# Tuning a helical minibinder against proteasome assembly chaperone 3

The starting design is a 69-residue minibinder that lays two helices across the strands and neighboring loops of its target, proteasome assembly chaperone 3.

Target sequence: MEGRSLVISKQKTAVVCGVPTQVVCTAFSSRILVMVSELGKMGTLVSLEPSSVTRDIGKPVLTTEVLLGKDEPLIHVFTTWWHLCFKKLENRAILLALATKDKSMEVVKTLKKVIQTCQVW

Starting binder: PPTFEQDEAEQREIVRLIREFFHNKIRQTVELEGLSPETLRAMEAEEDRLMDRKQARFQAQLAALRAAQ

Structure prediction before any mutation:
């Protein structure tokens, strides 16, 4: 008998700005794990947590922390845009494992669209 | 709401998936760049050490979100 809690996962492979990229989204009860990888790229693990400070129209501000890997400014842009696009988070933390070489704004915008096709929340 | 045992099981599974993700990326990098098995083991050990150091902080961040409900 399966003793695991209800875990919902979706995955998709897409070409993101010319690079084959795999996206896997897994929803746990209190957390969402998003894994994005390009072949042969080392990853960065990022935690996105709702802040106690509410900015606009009841949306919490997500705080970002790089837990493993290199902290780059674009990671914070990516995470800021995340909560604006995914309103059904219900204050769940997001763990983002991001293994891409190019972290340009164009890649970030495209990744958000791919992640939406794998949305499990 | 989830029980403490359910939360711990979820945390263990999340950590397992994250470690698996980074070990797979390390293995891919070693294969593509033709690096030695010694280098592979060293890279995996370093990632495990980093993950161990962050684990308490990682778990505290996840637990804080439960308390903020």
């Amino acid at each position: 008998m399966e003793g695991r809690s209800l875990v919902i996962s979706k995955q998709k492979t897409a070409v993101v700005c010319g690079v084959p990229t795999q996206v896997v989204c897994t929803a746990f009860s209190s957390r969402i794990l998003v894994m994005v990888s390009e072949l042969g790229k080392m990853g960065t693990l990022v935690s996105l947590e709702p802040s106690s400070v509410t900015r606009d129209i009841g949306k919490p501000v997500l705080t970002t922390e790089v837990l493993l890997g290199k902290d780059e400014p674009l990671i914070h842009v990516f995470t800021t845009w995340w909560h604006l696009c995914f309103k059904k988070l219900e204050n769940r933390a997001i763990l983002l494992a991001l293994a891409t070489k190019d972290k340009s704004m164009e890649v970030v915008k495209t990744l958000k669209k791919v992640i939406q096709t794998c949305q499990v929340w | 709401p989830p029980t403490f045992e359910q939360d711990e099981a979820e945390q263990r599974e999340i950590v397992r998936l994250i470690r698996e993700f980074f070990h797979n990326k390390i293995r891919q990098t070693v294969e593509l760049e033709g690096l030695s098995p010694e280098t592979l083991r060293a890279m995996e050990a370093e990632e495990d050490r980093l993950m161990d150091r962050k684990q308490a902080r990682f778990q505290a961040q996840l637990a804080a979100l439960r308390a903020a409900q």

Along binder helix 1, E10 hydrogen bonds to target S29, while I14, L17, I18, F21 and F22 cover a largely nonpolar surface that includes target F28, L33, M35 and L45. Binder K25, Q28 and T29 hydrogen bond to the target backbone at E38 and G40. Helix 2 runs alongside, over target L67, L68 and L95.

All structures and outcomes here are computed predictions, not laboratory measurements. Each round mutates the incumbent, the best design so far, and is ranked against it. Residues belong to the binder unless marked as the target's.

## Round 1: L65S

L65S is predicted to be harmless, and the incumbent stays. Neither leucine nor serine keeps a steady hold on the target from this spot late in helix 2, which probably explains the indifference.

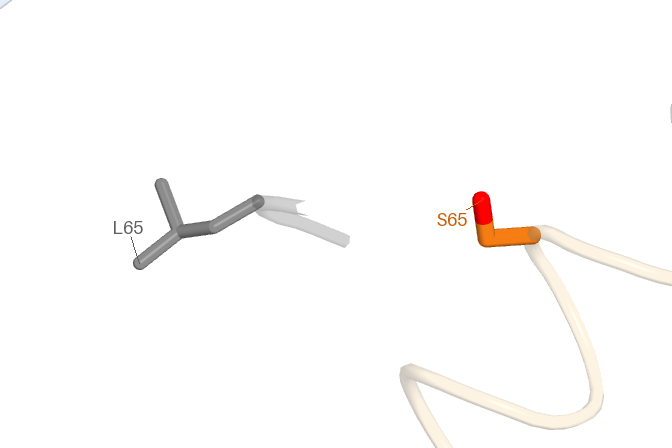
L65S, with the old binder laid onto the new pose, the old side chain gray and the new orange; target residues, blue in close-ups, are too distant to appear. The close-ups each come from a single predicted structure, whose polar contacts are dashed; only those that persist from model to model count as bonds in the text.

## Round 2: F21N

F21N is predicted to weaken binding and is dropped. The phenylalanine rests on target M35, S37, A97 and A99, whereas the mutant cannot be placed with confidence. A small polar amide is probably poor cover for this mostly nonpolar patch.

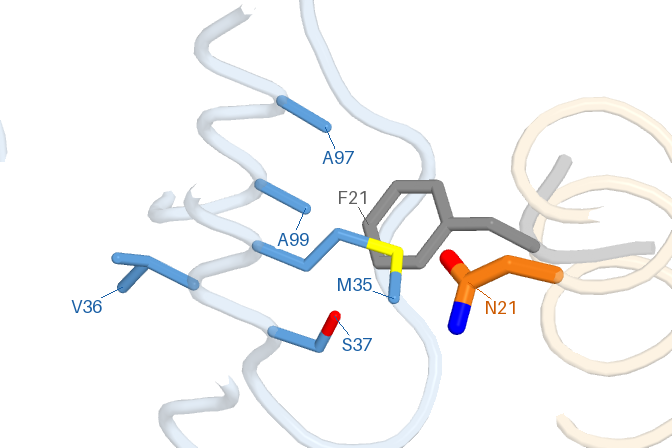
F21N beside target M35, S37, A97 and A99.

## Round 3: E10H

E10H ranks lower, so glutamate stays. E10 lies against target F28 and hydrogen bonds to both the side chain and backbone of target S29. The mutant has no reliable pose; histidine may be unable to match a carboxylate's hydrogen bond geometry at this loop.

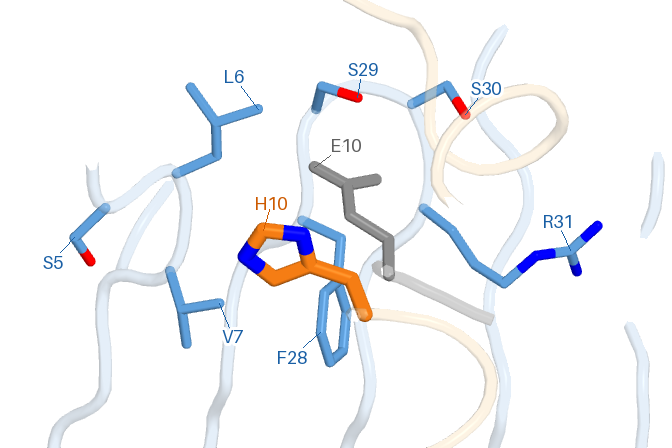
E10H near target F28, S29 and S30.

## Round 4: E47L and L62D

Together, E47L and L62D leave predicted binding about the same, and neither is kept. L47 settles onto target L68, which the glutamate only grazed, while position 62 makes no lasting contact in either form. Added nonpolar contact does not guarantee a higher rank.

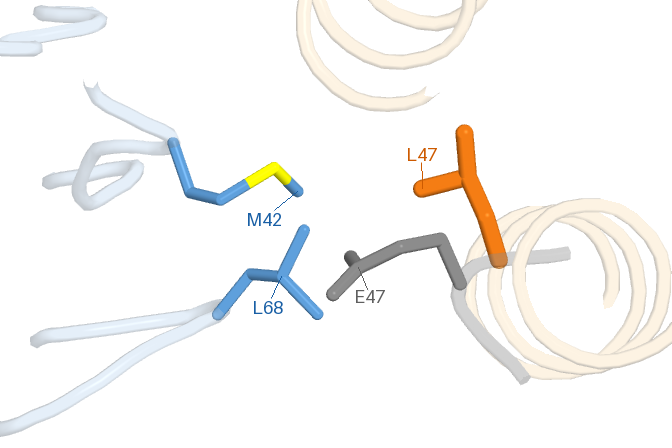
E47L with target M42 and L68.

## Round 5: D7L

D7L is predicted to be helpful and enters the incumbent. The aspartate brushed target S29, and the leucine brushes target S30. Elsewhere, K25 and L32 lose their packing against target S37 and L39, respectively, and K54 comes near the like charge of target R31. These contacts do not explain the gain.

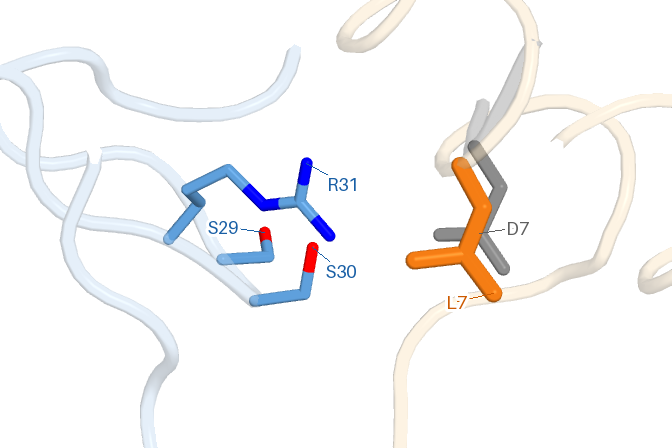
D7L near target S29, S30 and R31.

## Round 6: L17E

With L17E, predicted binding is far weaker, and the mutation is discarded. The leucine sits against target L33, while the variant finds no dependable pose. The likely cost is burying a charge against a nonpolar strand residue.

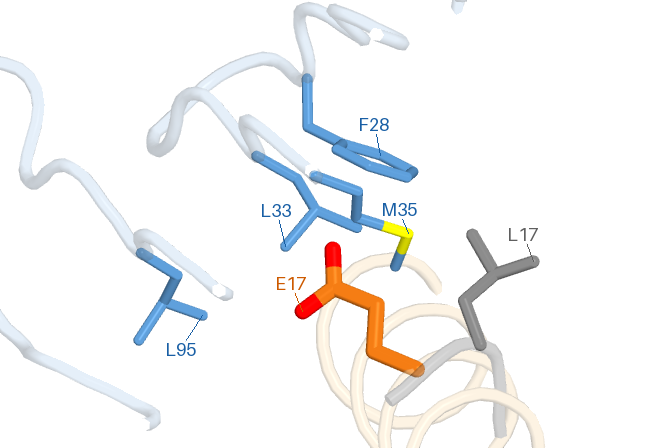
L17E, laid onto the earlier design's pose, with target F28, L33, M35 and L95.

## Round 7: I26A and L50T

I26A with L50T ranks higher, and both carry forward. Alanine preserves the isoleucine's contact with target M42. In helix 2, L50 leaned on target L68, whereas T50 meets target L67 and hydrogen bonds to its backbone. E46 picks up target L68, and K54 leaves target L67. A small hydroxyl-bearing side chain may suit this accessible backbone, but neither mutation is tested alone.

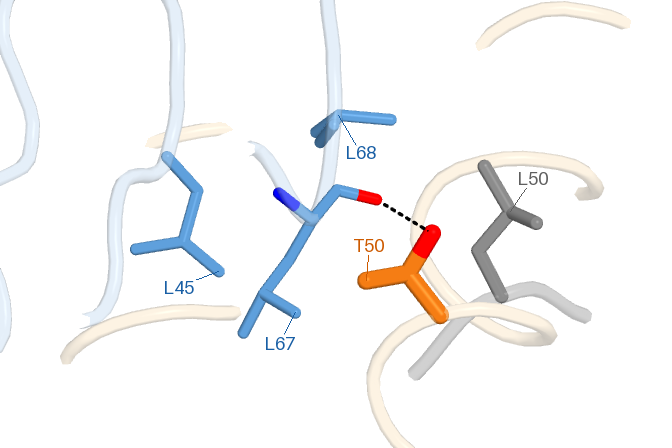
L50T with target L45, L67 and L68.

## Round 8: F22E and A26R

F22E plus A26R is predicted to be very harmful, so the incumbent stands. F22 spans target G43, T44, L45, L68 and A97, and A26 touches target M42. The variant's placement is uncertain. Both mutations bring charge into largely nonpolar surroundings, and either could be responsible.

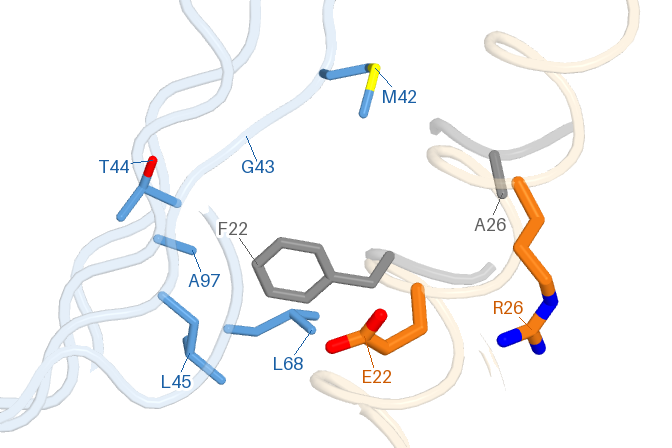
F22E and A26R with target M42, G43, T44, L45, L68 and A97.

## Round 9: K54L

K54L is predicted to strengthen binding greatly and is adopted. The lysine touched target L95 but held its positive charge near target R31. Leucine only skims target L67, while new contacts join I18 to target L95, T50 to target L68 and F58 to target R31. Since leucine itself touches so little, the benefit probably comes from removing repulsion and letting its neighbors settle.

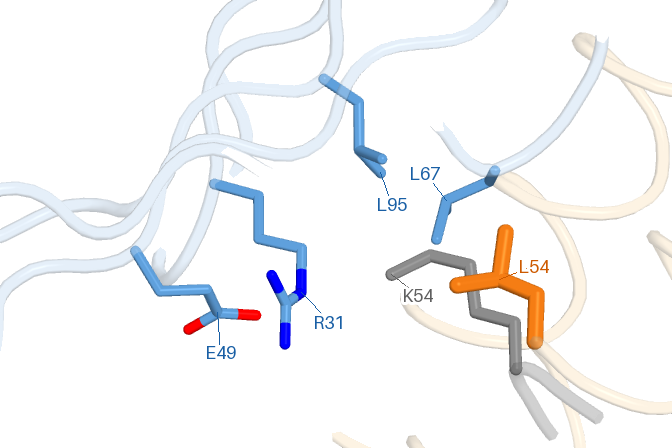
K54L among target R31, E49, L67 and L95.

## Round 10: Q61E

Q61E ranks about level with the incumbent and is not retained. A hydrogen bond to target R31 becomes a salt bridge. The added attraction may be offset by the cost of drawing a charge away from water.

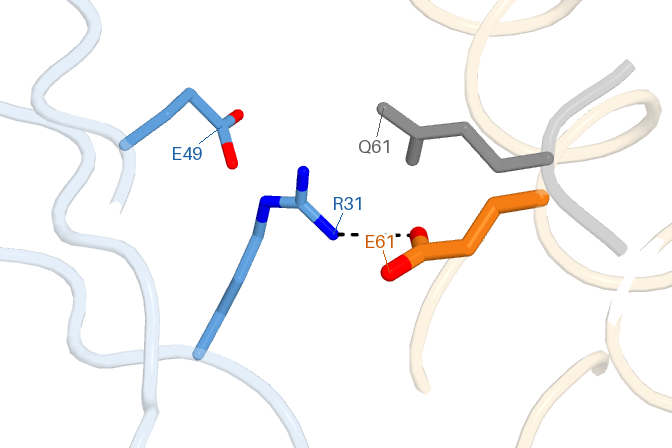
Q61E with target R31 and E49.

## Round 11: E10S

E10S is predicted to be harmful and is set aside. In the incumbent, E10 hydrogen bonds to the side chains and backbone of target S29 and S30. Serine still touches target F28 but bonds to target S5 instead. It seems too short to secure the same loop.

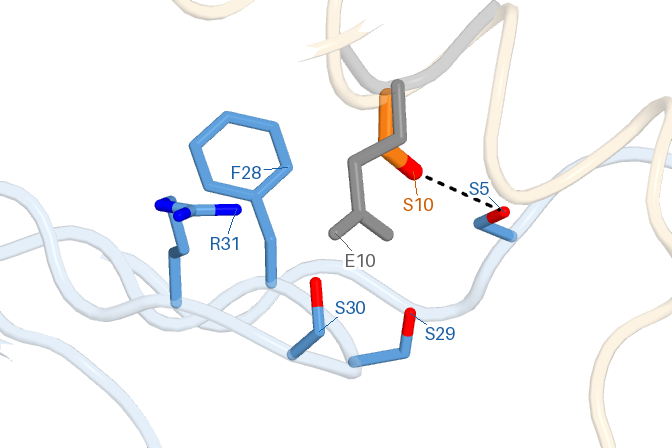
E10S with target S5, F28, S29 and S30.

## Round 12: L32K and Q61M

Predicted binding is weaker with L32K and Q61M, and neither advances. L32 lightly touched target L39 and G40, while lysine brings a positive charge near target K41. Methionine gives up the glutamine's hydrogen bond to target R31. Repulsion, the lost bond or both could account for the decline.

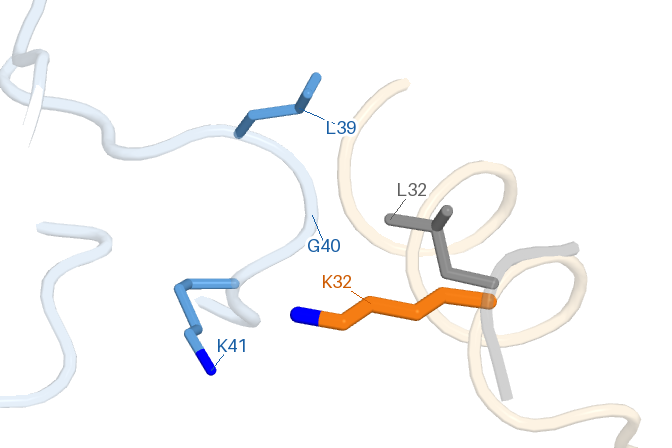
L32K near target L39, G40 and K41.

## Round 13: F22V, K25V, E47Q and F58Y

The combination of F22V, K25V, E47Q and F58Y ranks lower and is rejected. Of the phenylalanine's broad footprint, V22 retains only target L68. V25 touches target M42 and A99 but loses the lysine's hydrogen bonds to target S37 and E38. Position 47 stays marginal, and Y58 adds a hydrogen bond to target R31 and contact with target L95. The helix 1 losses plausibly outweigh these gains, though the effects cannot be separated.

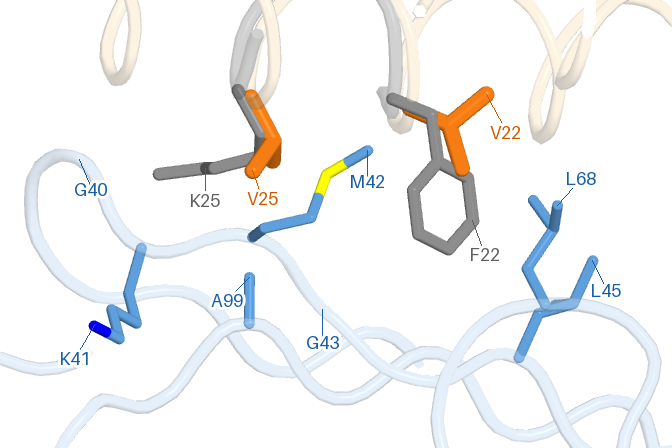
K25V and F22V with target M42, G43, L45, L68 and A99.

## Round 14: Q6E and D52E

Q6E with D52E is predicted to weaken binding, leaving the incumbent in place. Q6 hydrogen bonds to the backbone of target G3, whereas E6 has no stable partner. Position 52 stays off the interface, although T50 and R53 gain hydrogen bonds to the backbone of target L67. Losing glutamine's hydrogen bond donor may matter, but the pair does not isolate it.

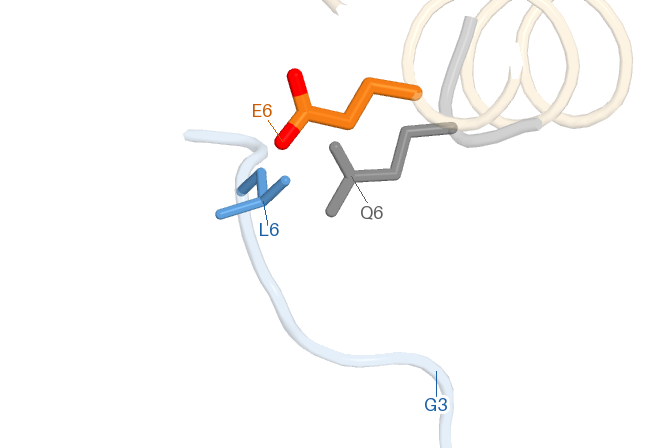
Q6E with target G3 and L6.

## Round 15: F21L

F21L ranks far lower and is not kept. Leucine leaves the patch formed by target M35, S37, A97 and A99 for target M42. Its neighbors slip too: I18 loses target L33, and F22 loses target G43 and T44. Taken with F21N, this suggests that the site needs the ring's size and shape as well as its nonpolar character.

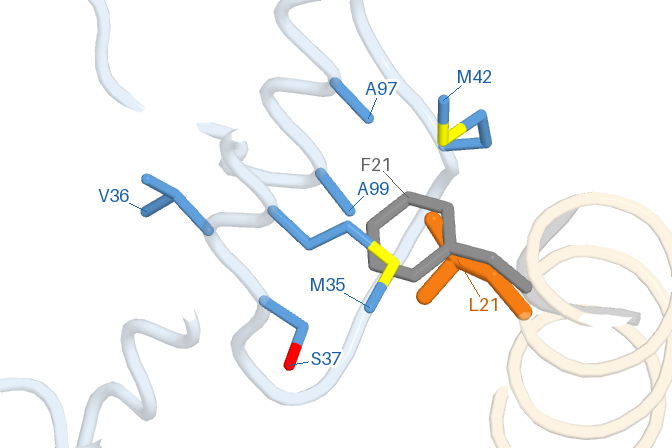
F21L with target M35, S37, M42, A97 and A99.

## Round 16: I14L, L32H, M43L and E46I

As a set, I14L, L32H, M43L and E46I are predicted to be harmless, and the incumbent remains. L14 keeps target F28 and R31 and also reaches target L33 and L95. Position 43 still meets target M42, H32 loses a faint loop contact, and I46 loosens the contact with target L68. Small gains and losses may cancel.

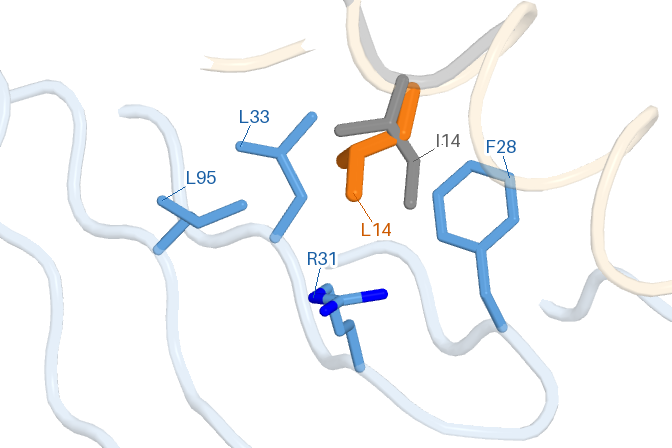
I14L with target F28, R31, L33 and L95.

## Round 17: L7T

L7T makes little difference to predicted binding, so leucine stays. Its glancing contacts with target S29 and S30 vanish with threonine. This hints that D7L helped by removing aspartate more than by adding leucine.

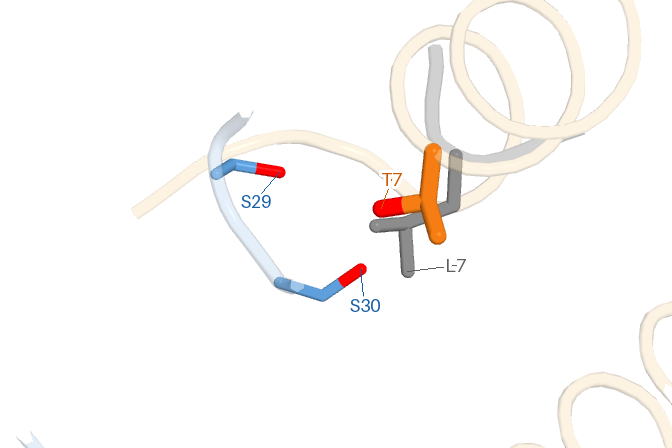
L7T near target S29 and S30.

## Round 18: Q11D, I18L, T29Y and Q61E

Predicted binding is stronger with Q11D, I18L, T29Y and Q61E, and all four join the incumbent. Position 11, previously unengaged, forms a salt bridge with target R31. So does E61, though it also lies near the like charge of target E49. L18 holds target L33 and L45 but releases target L95. Y29 stays on target M42 without the threonine's hydrogen bond to target G40. Q61E alone was neutral, so the gain probably involves the other mutations.

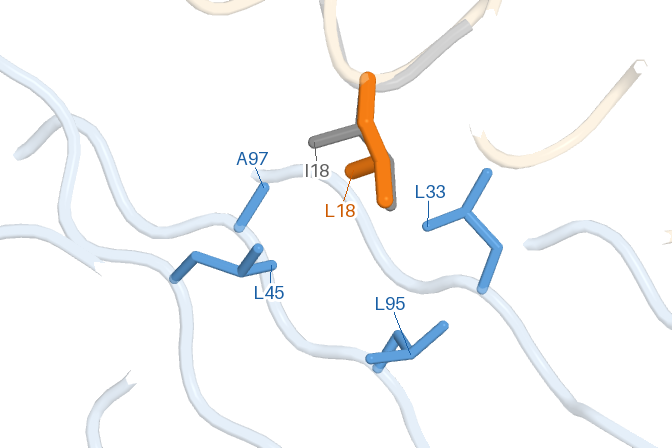
I18L with target L33, L45, L95 and A97.

## Round 19: D11I, I14T, K25Q and F58N

D11I, I14T, K25Q and F58N together rank about the same and are not carried forward. Target R31 loses its salt bridges to positions 11 and 61 and most of its contact with positions 14 and 58. Q25 keeps the backbone hydrogen bond to target E38 and trades target S37 for the backbone of target K41. Either the contacts around target R31 are dispensable, or gains elsewhere compensate.

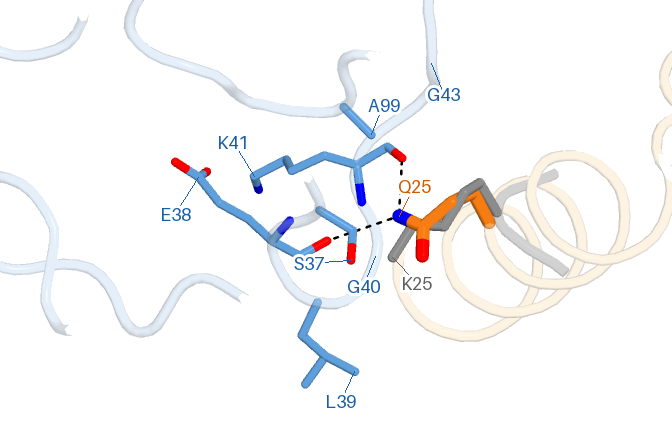
K25Q with target S37, E38, K41 and A99.

## What this target wants from a binder

The best design comes from round 18 and ranks far higher than the start, with a confidently predicted interface. It carries D7L, Q11D, I18L, I26A, T29Y, L50T, K54L and Q61E.

Final binder: PPTFEQLEAEDREIVRLLREFFHNKARQYVELEGLSPETLRAMEAEEDRTMDRLQARFQAELAALRAAQ

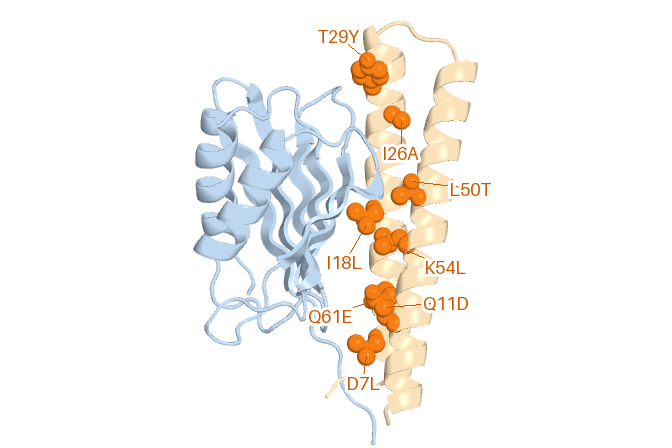
The final complex, with the target pale blue, the binder pale orange and side chains that differ from the start as orange spheres.

The predictions favor a nonpolar face on helix 1, laid over the target's strands. Phenylalanine at 21 and leucine at 17 have the clearest support. Leucine or isoleucine at 18 and phenylalanine at 22 complete the face, though those positions change only in combinations.

Around this core, the predictions favor hydrogen bonds to the target's loops and accessible backbone. Glutamate at 10 outranks both histidine and serine beside target S29. Less certainly, glutamine suits position 6, and a long hydrogen bond donor such as lysine or glutamine suits position 25. Uncharged residues are preferred at 7 and especially 54, and alanine at 26 paired with threonine at 50 also ranks well. Position 65 tolerates serine, and salt bridges to target R31 show no clear benefit of their own.

The changes to avoid, by these predictions, are putting charge into the nonpolar face, shrinking its aromatic rings, and placing a positive side chain beside target R31 or, more tentatively, target K41.